The starting design is an antibody Fv that sits against a nuclear transport factor 2 family protein from Aurantiacibacter, mainly through CDR-H2 of its heavy chain (HC), with help from CDR-L3 of its light chain (LC). All structures and binding changes described here are computed predictions, not laboratory measurements.

Target sequence: MRKFMMSLGALAVFAVHTAAPAQGDQQRSPEQVIASATAAYQARDRARFVAHFADDAIVDANGFSFQGRAQIAEAYAQNFRPDAPTVRVVDREAYGNRVIDTVEYTERGQVYCCTVTAYFVEDGQITYARVTM

Starting design: VH: DVQLQESGPSLVKPSQTLSLTCSVTGDSFSEDFWSWIRKFPGNRLEYMGYVMGFVFIVYNPSLKSRISITRDTSKNQYYLDLNSVTTEDTATYYCANGNLDYWGQGTLVTVSA VL: DIVLTQSPATLSVTPGNSVSLSCRASQSVSSNLHWYQQKSHESPRLLIKAASTLASGIPSRFSGSGSGTDFTLSINSVETEDFGMYFCQQNHNFPATFGGGTKLEIK

Modelled complex:
Amino acid sequence: MRKFMMSLGALAVFAVHTAAPAQGDQQRSPEQVIASATAAYQARDRARFVAHFADDAIVDANGFSFQGRAQIAEAYAQNFRPDAPTVRVVDREAYGNRVIDTVEYTERGQVYCCTVTAYFVEDGQITYARVTM
Amino acid sequence: DVQLQESGPSLVKPSQTLSLTCSVTGDSFSEDFWSWIRKFPGNRLEYMGYVMGFVFIVYNPSLKSRISITRDTSKNQYYLDLNSVTTEDTATYYCANGNLDYWGQGTLVTVSA
Amino acid sequence: DIVLTQSPATLSVTPGNSVSLSCRASQSVSSNLHWYQQKSHESPRLLIKAASTLASGIPSRFSGSGSGTDFTLSINSVETEDFGMYFCQQNHNFPATFGGGTKLEIK
């Protein structure tokens, strides 16, 4: 059980749904926050991706913990290289403040599936994420 | 049950690239993440970095841009490249799984002119 | 980087006696502190994970305690097979770091 890497489809043809910068006068829903973060990731915009995290957010990747935006930015650095695998969200489930993405990767025409990222969103920011395969 | 084994040259000249292979058997390679650790003379251990499928490739900042960790899922192997080595890179190099509960036996790499 | 300071550097003990090894972190690592044994010519072997959880296959004479910055590995009734190096390791903050080790040797 545990982690998956699944196939990516024609993600490059479709613009990921990108929310406007703000939704009304209130914070975005958890699902909207994650959709926006995903769009930044797919655009290979690391600074914009990291900006979705709270200052003291934690990313947990199989027992390694990255705390705060600086560490999170470094953890994801290799995923933002021009030659990094491209990603497609093949499933997204939202439960209250929690969003669970199943993500498929493509590298040089080879498709790999999947990782699962469970995000916790509070006050319009990601406060915790667990990445598993 | 997982088994890991390091392989590669035992002697590398300064300024060259140190290249090692870890072969993984027993469990599905694609379902875990894989680490490189080294032990210097004097018993100091350093965590070098890891690869988690195609999601994360994360390096110890102390190794800056000298390190590259890659994998080949079809061979159940992952690799360490450490470029521009000096005698201070002489160490025993270990591969291990992400939880660090399965380790290879280690391979001593000496950097010497 | 989080510095882990192990003490003592060397601990001499007669088999049958009990010992405690200390690991102190430069800042809190919560319970994300692990203990390894390494004998001569062998790879490190996980003993204790998450401060106090005994790893699979490890004898119950080993135990761990602590949280935050101060951690202890205890070996009740040391056996001759227990001599070697002991390392603590944290993965609370990346990069993971190891202590300098405690050598457990026969008195």
């Amino acid at each position: 059980m545990r982690k998956f890497m699944m196939s990516l489809g024609a993600l490059a043809v479709f613009a990921v749904h990108t929310a406007a910068p703000a939704q009304g006068d209130q914070q975005r829903s958890p699902e909207q926050v994650i959709a926006s973060a995903t769009a930044a990731y797919q655009a290979r915009d690391r600074a914009r991706f990291v900006a979705h995290f709270a200052d003291d957010a934690i990313v947990d990747a199989n027992g390694f913990s990255f705390q705060g935006r600086a560490q999170i930015a470094e953890a994801y650095a290799q995923n933002f290289r021009p030659d990094a695998p491209t990603v497609r969200v093949v499933d997204r489930e939202a439960y209250g403040n929690r969003v669970i993405d199943t993500v498929e990767y493509t590298e040089r025409g080879q498709v790999y599936c999947c990782t699962v990222t469970a995000y916790f969103v509070e006050d319009g920011q990601i406060t915790y994420a667990r990445v598993t395969m | 049950d997982v088994q890991l084994q390091e392989s590669g040259p035992s002697l590398v000249k300064p300024s060259q690239t140190l290249s090692l292979t870890c072969s993984v058997t027993g469990d599905s390679f694609s379902e875990d993440f894989w680490s490189w650790i080294r032990k210097f003379p004097g018993n100091r251990l350093e965590y070098m970095g890891y690869v988690m499928g195609f999601v994360f490739i994360v390096y110890n900042p102390s190794l800056k841009s000298r390190i590259s960790i890659t994998r080949d899922t079809s061979k159940n192997q992952y690799y360490l490249d450490l470029n521009s080595v000096t005698t201070e890179d002489t160490a025993t190099y270990y591969c291990a799984n992400g939880n660090l509960d399965y380790w290879g036996q280690g391979t001593l790499v000496t950097v010497s002119a | 980087d989080i510095v882990l300071t192990q003490s003592p550097a060397t601990l001499s003990v007669t088999p049958g006696n009990s010992v405690s090894l200390s690991c102190r972190a430069s800042q809190s690592v919560s319970s994300n502190l692990h203990w390894y044994q390494q004998k001569s010519h062998e790879s490190p072997r996980l003993l204790i994970k998450a401060a106090s959880t005994l790893a699979s296959g490890i004898p119950s004479r080993f135990s761990g305690s602590g949280s935050g910055t101060d951690f202890t590995l205890s070996i009740n009734s040391v056996e001759t097979e227990d001599f070697g190096m002991y390392f603590c390791q944290q993965n609370h903050n990346f990069p993971a770091t190891f202590g300098g080790g405690t050598k457990l040797e026969i008195k």

Numbering is sequential along each chain. Binder residues are marked HC or LC, and all others belong to the target.

Target Phe64 is surrounded by HC Phe33, HC Tyr47, HC Tyr50, LC Asn91 and LC Phe94. Along CDR-H2, HC Met52 lies against Val131, Thr132 and Met133, HC Phe54 meets Tyr105 and Tyr112, and HC Phe56 nestles among Ala61, Ala75, Tyr76 and Val131. From the framework, HC Arg71 forms a salt bridge with Glu107. Each mutant is compared with the working design, the best one so far.

Problem: What does HC G53S, in CDR-H2, do to the starting design?

Solution: The mutant is expected to bind about as well, so the edit is set aside. Glycine only grazes Met133, and serine finds no lasting partner. Elsewhere, HC Phe56 reaches Asn79 and HC Lys64 forms a salt bridge with Glu74, while HC Met52 leaves Val131 and Thr132. These shifts may cancel out.

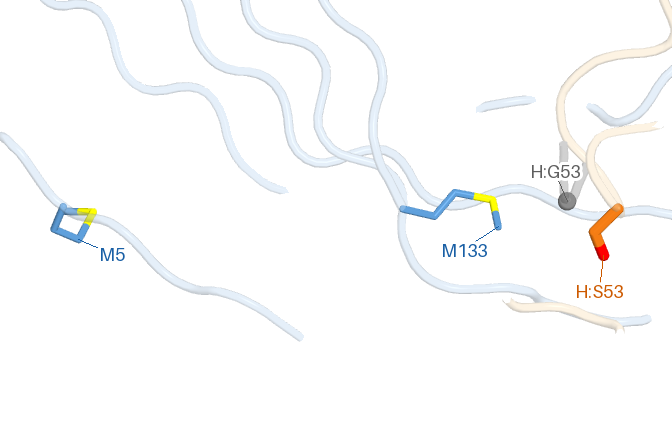
HC G53S is shown with the old side chain in gray, the new one in orange, and target Met5 and Met133 in blue. Only one of the repeated predictions is pictured each time, with dashes for its possible hydrogen bonds; only those that persist from model to model count as bonds in the text.

Problem: How does LC F94W, which enlarges an aromatic side chain in CDR-L3, fare?

Solution: It is expected to be a stronger binder and becomes the working design. Tryptophan preserves the packing against Phe64 and Phe66 and the backbone pairing with Ser65, and adds a backbone hydrogen bond to Gln71. LC Asn93 also bonds to Gln71, LC Asn32 bonds to the Gly63 backbone, and HC Phe54 meets Glu107. The larger ring may seat the light chain better for hydrogen bonding.

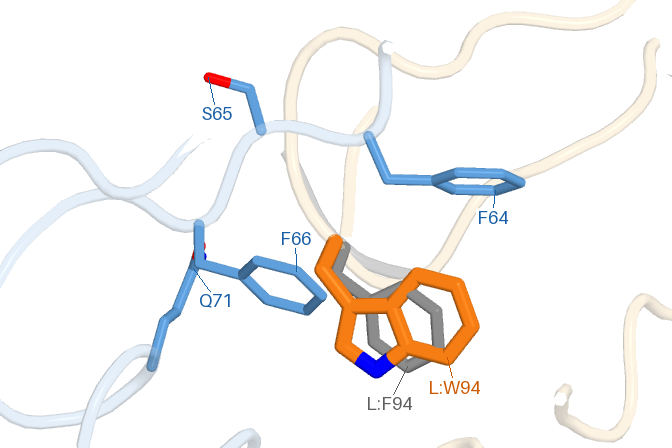
LC F94W is shown with target Phe64, Ser65, Phe66 and Gln71.

Problem: Does HC Y59H, a smaller ring in CDR-H2, make a difference?

Solution: Predicted binding is essentially unchanged, and tyrosine stays. Tyrosine rests against Gln78 on a target helix, whereas histidine hardly reaches it. HC Met52 meanwhile picks up Ala61. Either that compensates, or this contact with Gln78 contributes little.

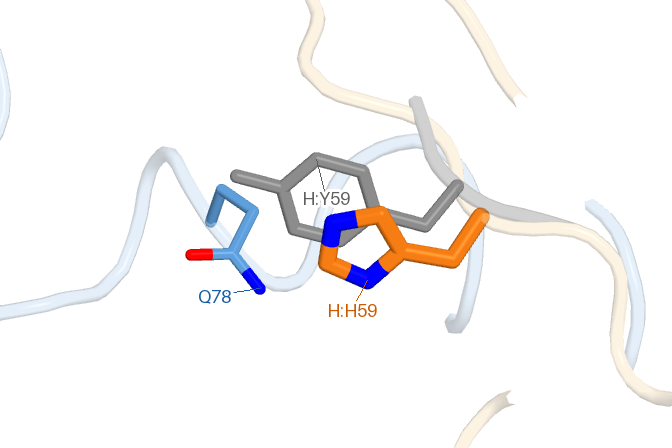
HC Y59H appears beside target Gln78.

Problem: What follows from LC N91F, an amide exchanged for a ring in CDR-L3?

Solution: A weaker binder is expected, so asparagine remains. Both residues touch Phe64, but with phenylalanine the backbone hydrogen bond to Ser65 disappears, as does the bond from LC Asn32 to Gly63. The extra bulk probably nudges the light chain out of line with this target strand.

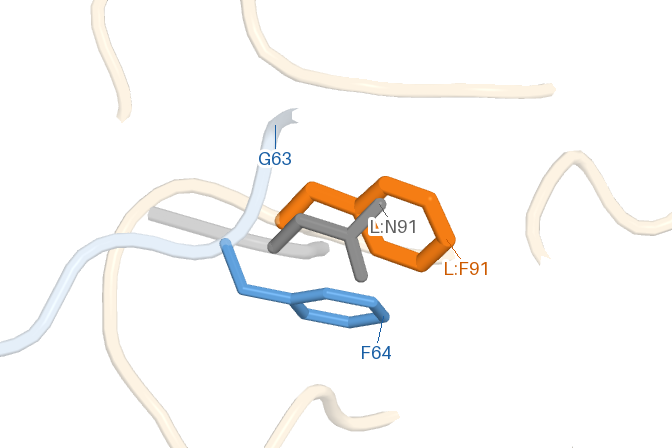
LC N91F is drawn with target Gly63 and Phe64.

Problem: What is the effect of LC N93H, further along the same loop?

Solution: This mutant is expected to be a comparable binder and is not carried forward. Asparagine lies against Gln67 and hydrogen bonds to Gln71. Histidine keeps that bond and shifts its packing to Gln71, while HC Thr73 gains a hydrogen bond to Tyr112. Either polar side chain seems able to serve Gln71.

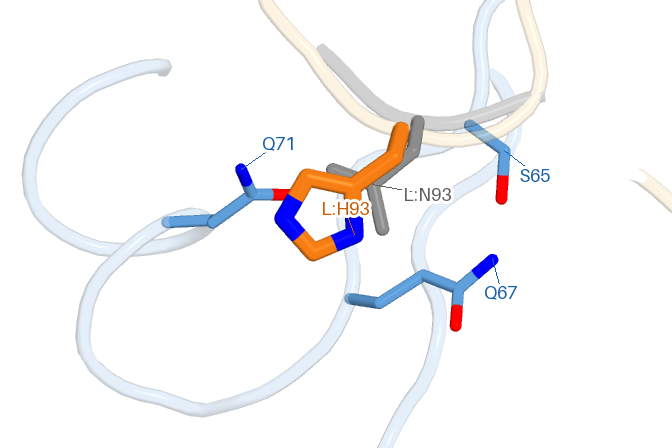
LC N93H is shown with target Ser65, Gln67 and Gln71.

Problem: What happens when HC F54E puts an acid into CDR-H2?

Solution: The result is expected to be a weaker binder, and the edit is dropped. Phenylalanine lies against Tyr105, Glu107 and Tyr112. Glutamate touches Pro85 and Tyr112 but brings its negative charge close to Glu107, which loses its salt bridge with HC Arg71. Repulsion and lost aromatic packing are the likely costs.

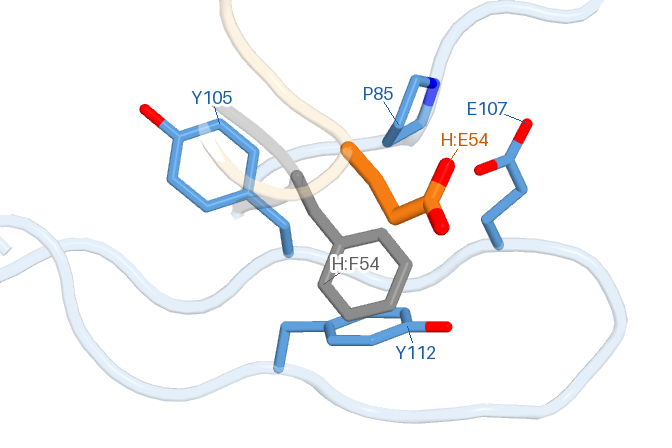
HC F54E appears among target Pro85, Tyr105, Glu107 and Tyr112.

Problem: How does the design respond to HC S30F in CDR-H1?

Solution: It is expected to become a weaker binder, so serine is retained. Serine merely brushes Met133, while phenylalanine reaches Tyr112, Cys113 and Cys114, and HC Asp72 gains a salt bridge with Arg108. However, HC Val55 loses Tyr105, HC Tyr59 loses Gln78, and LC Asn32 loses its bond to Gly63. The new contacts may tilt the antibody away from more useful ones.

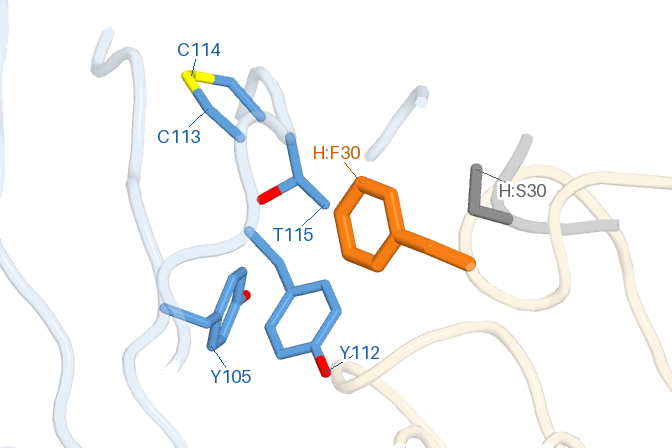
HC S30F is drawn with target Tyr105, Tyr112, Cys113, Cys114 and Thr115.

Problem: What does LC N93T, a branched polar side chain in CDR-L3, bring?

Solution: This mutant is expected to be a weaker binder and is discarded. Threonine only skims Ser65, Gln67 and Gln71, giving up asparagine's packing on Gln67 and its hydrogen bond to Gln71. Since histidine keeps that bond and is tolerated, threonine probably lacks the reach.

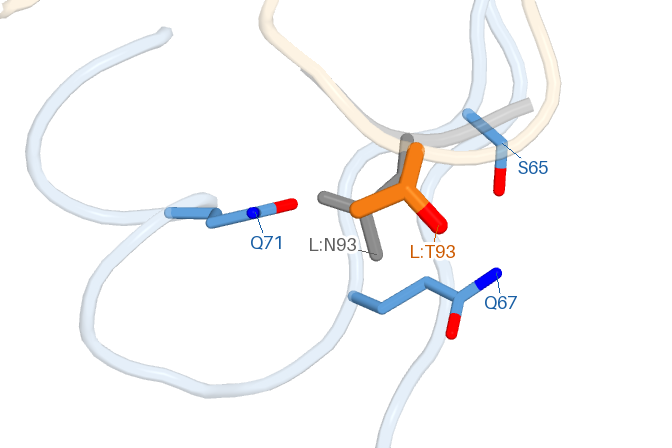
LC N93T appears with target Ser65, Gln67 and Gln71.

Problem: How does HC Y50R, at the start of CDR-H2, turn out?

Solution: A weaker binder is expected, and tyrosine keeps its place. Arginine still touches Phe64, but HC Tyr47 loses that ring and HC Met52 loses Val131 and Thr132. New backbone hydrogen bonds, from HC Arg71 to Arg108 and LC His92 to Ser65, apparently do not compensate. A charge may be ill suited to the aromatic cluster around Phe64.

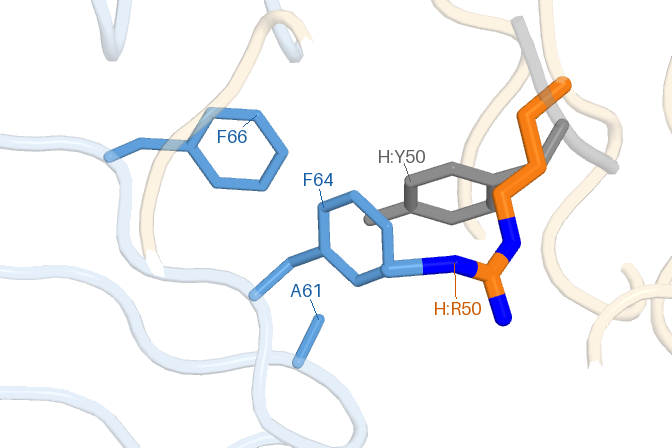
HC Y50R is shown with target Ala61, Phe64 and Phe66.

Problem: What comes of HC F56E, in the middle of CDR-H2?

Solution: It is expected to be a far weaker binder and is not kept. Phenylalanine fits against Ala61, Tyr76 and Val131, whereas glutamate leaves all three and only grazes Asn79. Contacts also vanish between HC Met52 and Thr132, HC Phe54 and Glu107, and LC Asn32 and Gly63. This hydrophobic patch probably cannot repay the cost of stripping water from a carboxylate.

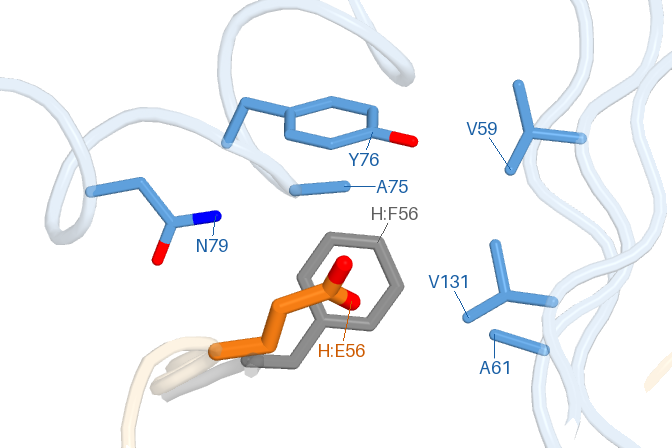
HC F56E is drawn among target Val59, Ala61, Ala75, Tyr76, Asn79 and Val131.

Problem: What comes of HC F56M, at the same position?

Solution: The mutant is expected to be a stronger binder and takes over as the working design. Methionine holds Ala61 and Tyr76 but not Val131, and HC Met52 trades Thr132 for Ala61. The contacts alone do not explain the gain, though a flexible, nonpolar side chain may fit the patch more comfortably than a rigid ring.

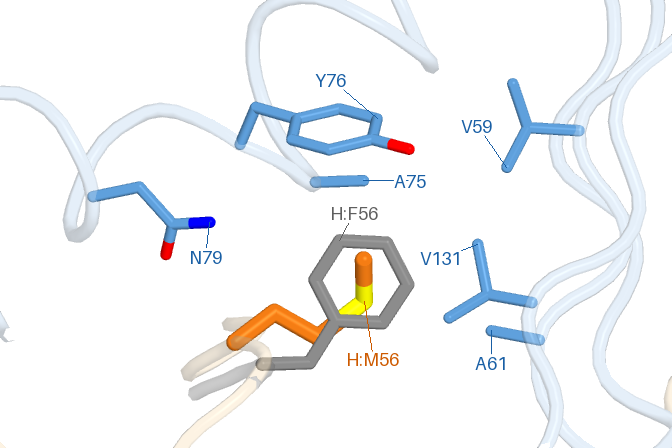
HC F56M is drawn among target Val59, Ala61, Ala75, Tyr76, Asn79 and Val131.

Problem: Does HC E31S, which removes a charge from CDR-H1, alter binding?

Solution: A stronger binder is expected, and the edit joins the working design. Glutamate scarcely touches Met133, and serine has no steady contact, although HC Met52 regains Thr132. Direct contacts say little here. One possibility is that an unpaired charge at the rim of the interface is a burden.

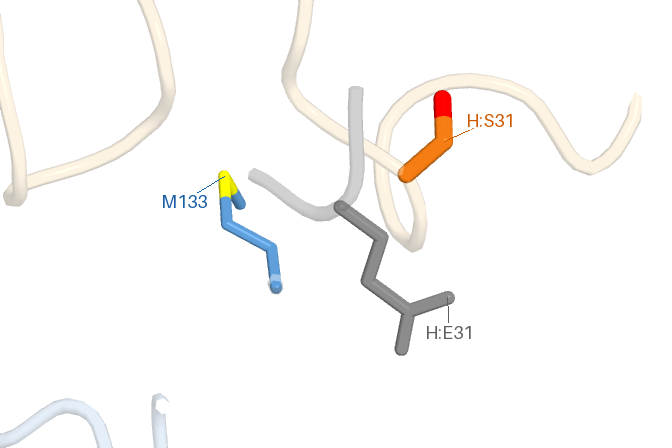
HC E31S appears with target Met133.

Problem: What is the effect of LC H92T in CDR-L3?

Solution: It is expected to give a weaker binder, so histidine stays. Both residues make backbone hydrogen bonds to Ser65 and Gln67. Around them, LC Asn93 loses Gln67 and HC Met52 loses Thr132, while HC Tyr50 gains Phe66. The cause is unclear, but branching next to the backbone may subtly reshape the loop.

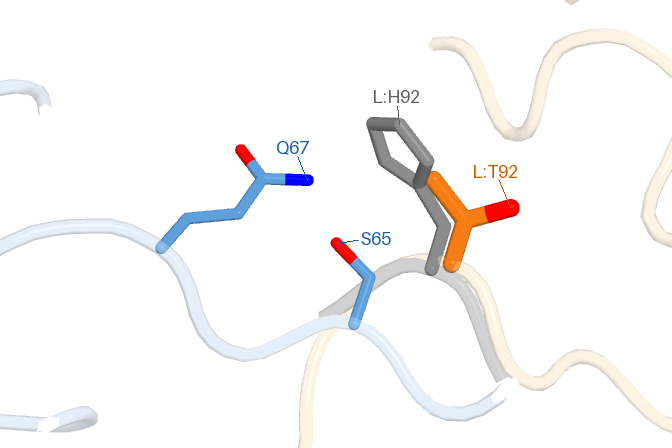
LC H92T is shown with target Ser65 and Gln67.

Problem: How does HC F54W, a larger ring in CDR-H2, fare?

Solution: The mutant is expected to bind about equally well, leaving the working design as it is. Phenylalanine now touches Pro85, Tyr105, Glu107, Gln110 and Tyr112. Tryptophan keeps both tyrosines and exchanges the rest for Met133 and a hydrogen bond to Thr115, while HC Met52 loses Thr132. Taken with the glutamate mutant, this suggests that an uncharged ring matters more than its exact size.

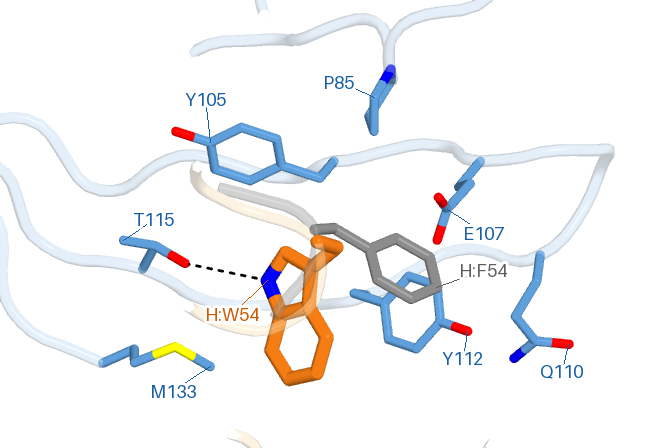
HC F54W appears among target Pro85, Tyr105, Glu107, Gln110, Tyr112, Thr115 and Met133.

Problem: What happens with HC G53I, a branched hydrophobic residue in CDR-H2?

Solution: This mutant is expected to be a weaker binder, and glycine remains. Like glycine, isoleucine only brushes Met133, but neighbouring HC Met52 loses Ala61, Asn62 and Thr132. HC Tyr50 gains Phe66 and HC Thr73 bonds to Gln110, apparently without making up the difference. Because serine is tolerated, bulk or branching is a likelier cause than the loss of glycine itself.

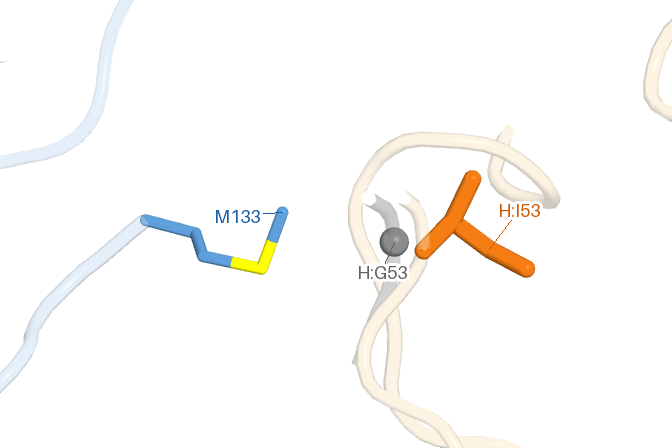
HC G53I is drawn with target Met133.

The best design overall carries LC F94W, HC F56M and HC E31S. It is expected to be a far stronger binder than the starting design, and its interface is predicted with confidence.

Final design: VH: DVQLQESGPSLVKPSQTLSLTCSVTGDSFSSDFWSWIRKFPGNRLEYMGYVMGFVMIVYNPSLKSRISITRDTSKNQYYLDLNSVTTEDTATYYCANGNLDYWGQGTLVTVSA VL: DIVLTQSPATLSVTPGNSVSLSCRASQSVSSNLHWYQQKSHESPRLLIKAASTLASGIPSRFSGSGSGTDFTLSINSVETEDFGMYFCQQNHNWPATFGGGTKLEIK

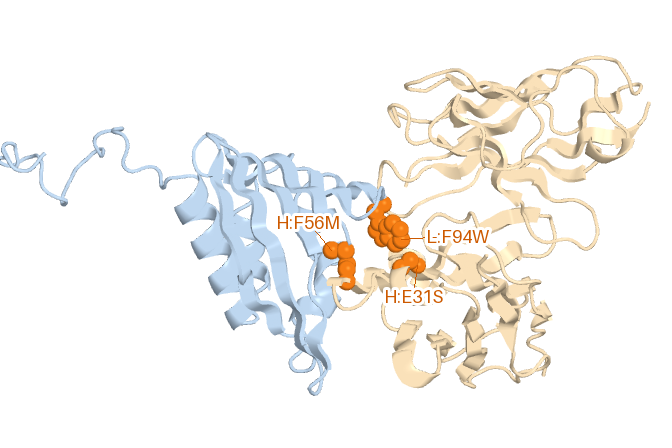
The final complex is shown with the target in pale blue, the binder in pale orange, and the side chains that differ from the start as orange spheres.

The predictions favor a binder that wraps target Phe64 in aromatic rings and hydrogen bonds along the strand it belongs to. HC Phe33, HC Tyr47, HC Tyr50 and LC Trp94 supply the rings, with tryptophan preferred to phenylalanine at the last position. LC Asn91, LC His92 and LC Trp94 make backbone bonds to Ser65, and LC Asn32 bonds to Gly63. LC position 93 suits a polar side chain that reaches Gln71, such as asparagine or histidine.

In CDR-H2, the predictions favor a mostly nonpolar surface: methionine at HC position 56 against Tyr76, phenylalanine or tryptophan at HC position 54 against Tyr105 and Tyr112, and a small residue at HC position 53, beside the extensively packed HC Met52. At the CDR-H1 rim, serine is preferred to phenylalanine at HC position 30 and to glutamate at HC position 31.

They disfavor an acid at HC position 56 above all, along with an acid near target Glu107 and arginine in the cluster around Phe64. They also disfavor a bulky ring at LC position 91 and threonine at LC positions 92 and 93. New contacts seem to be of little use against this target when they displace the existing packing and hydrogen bonds.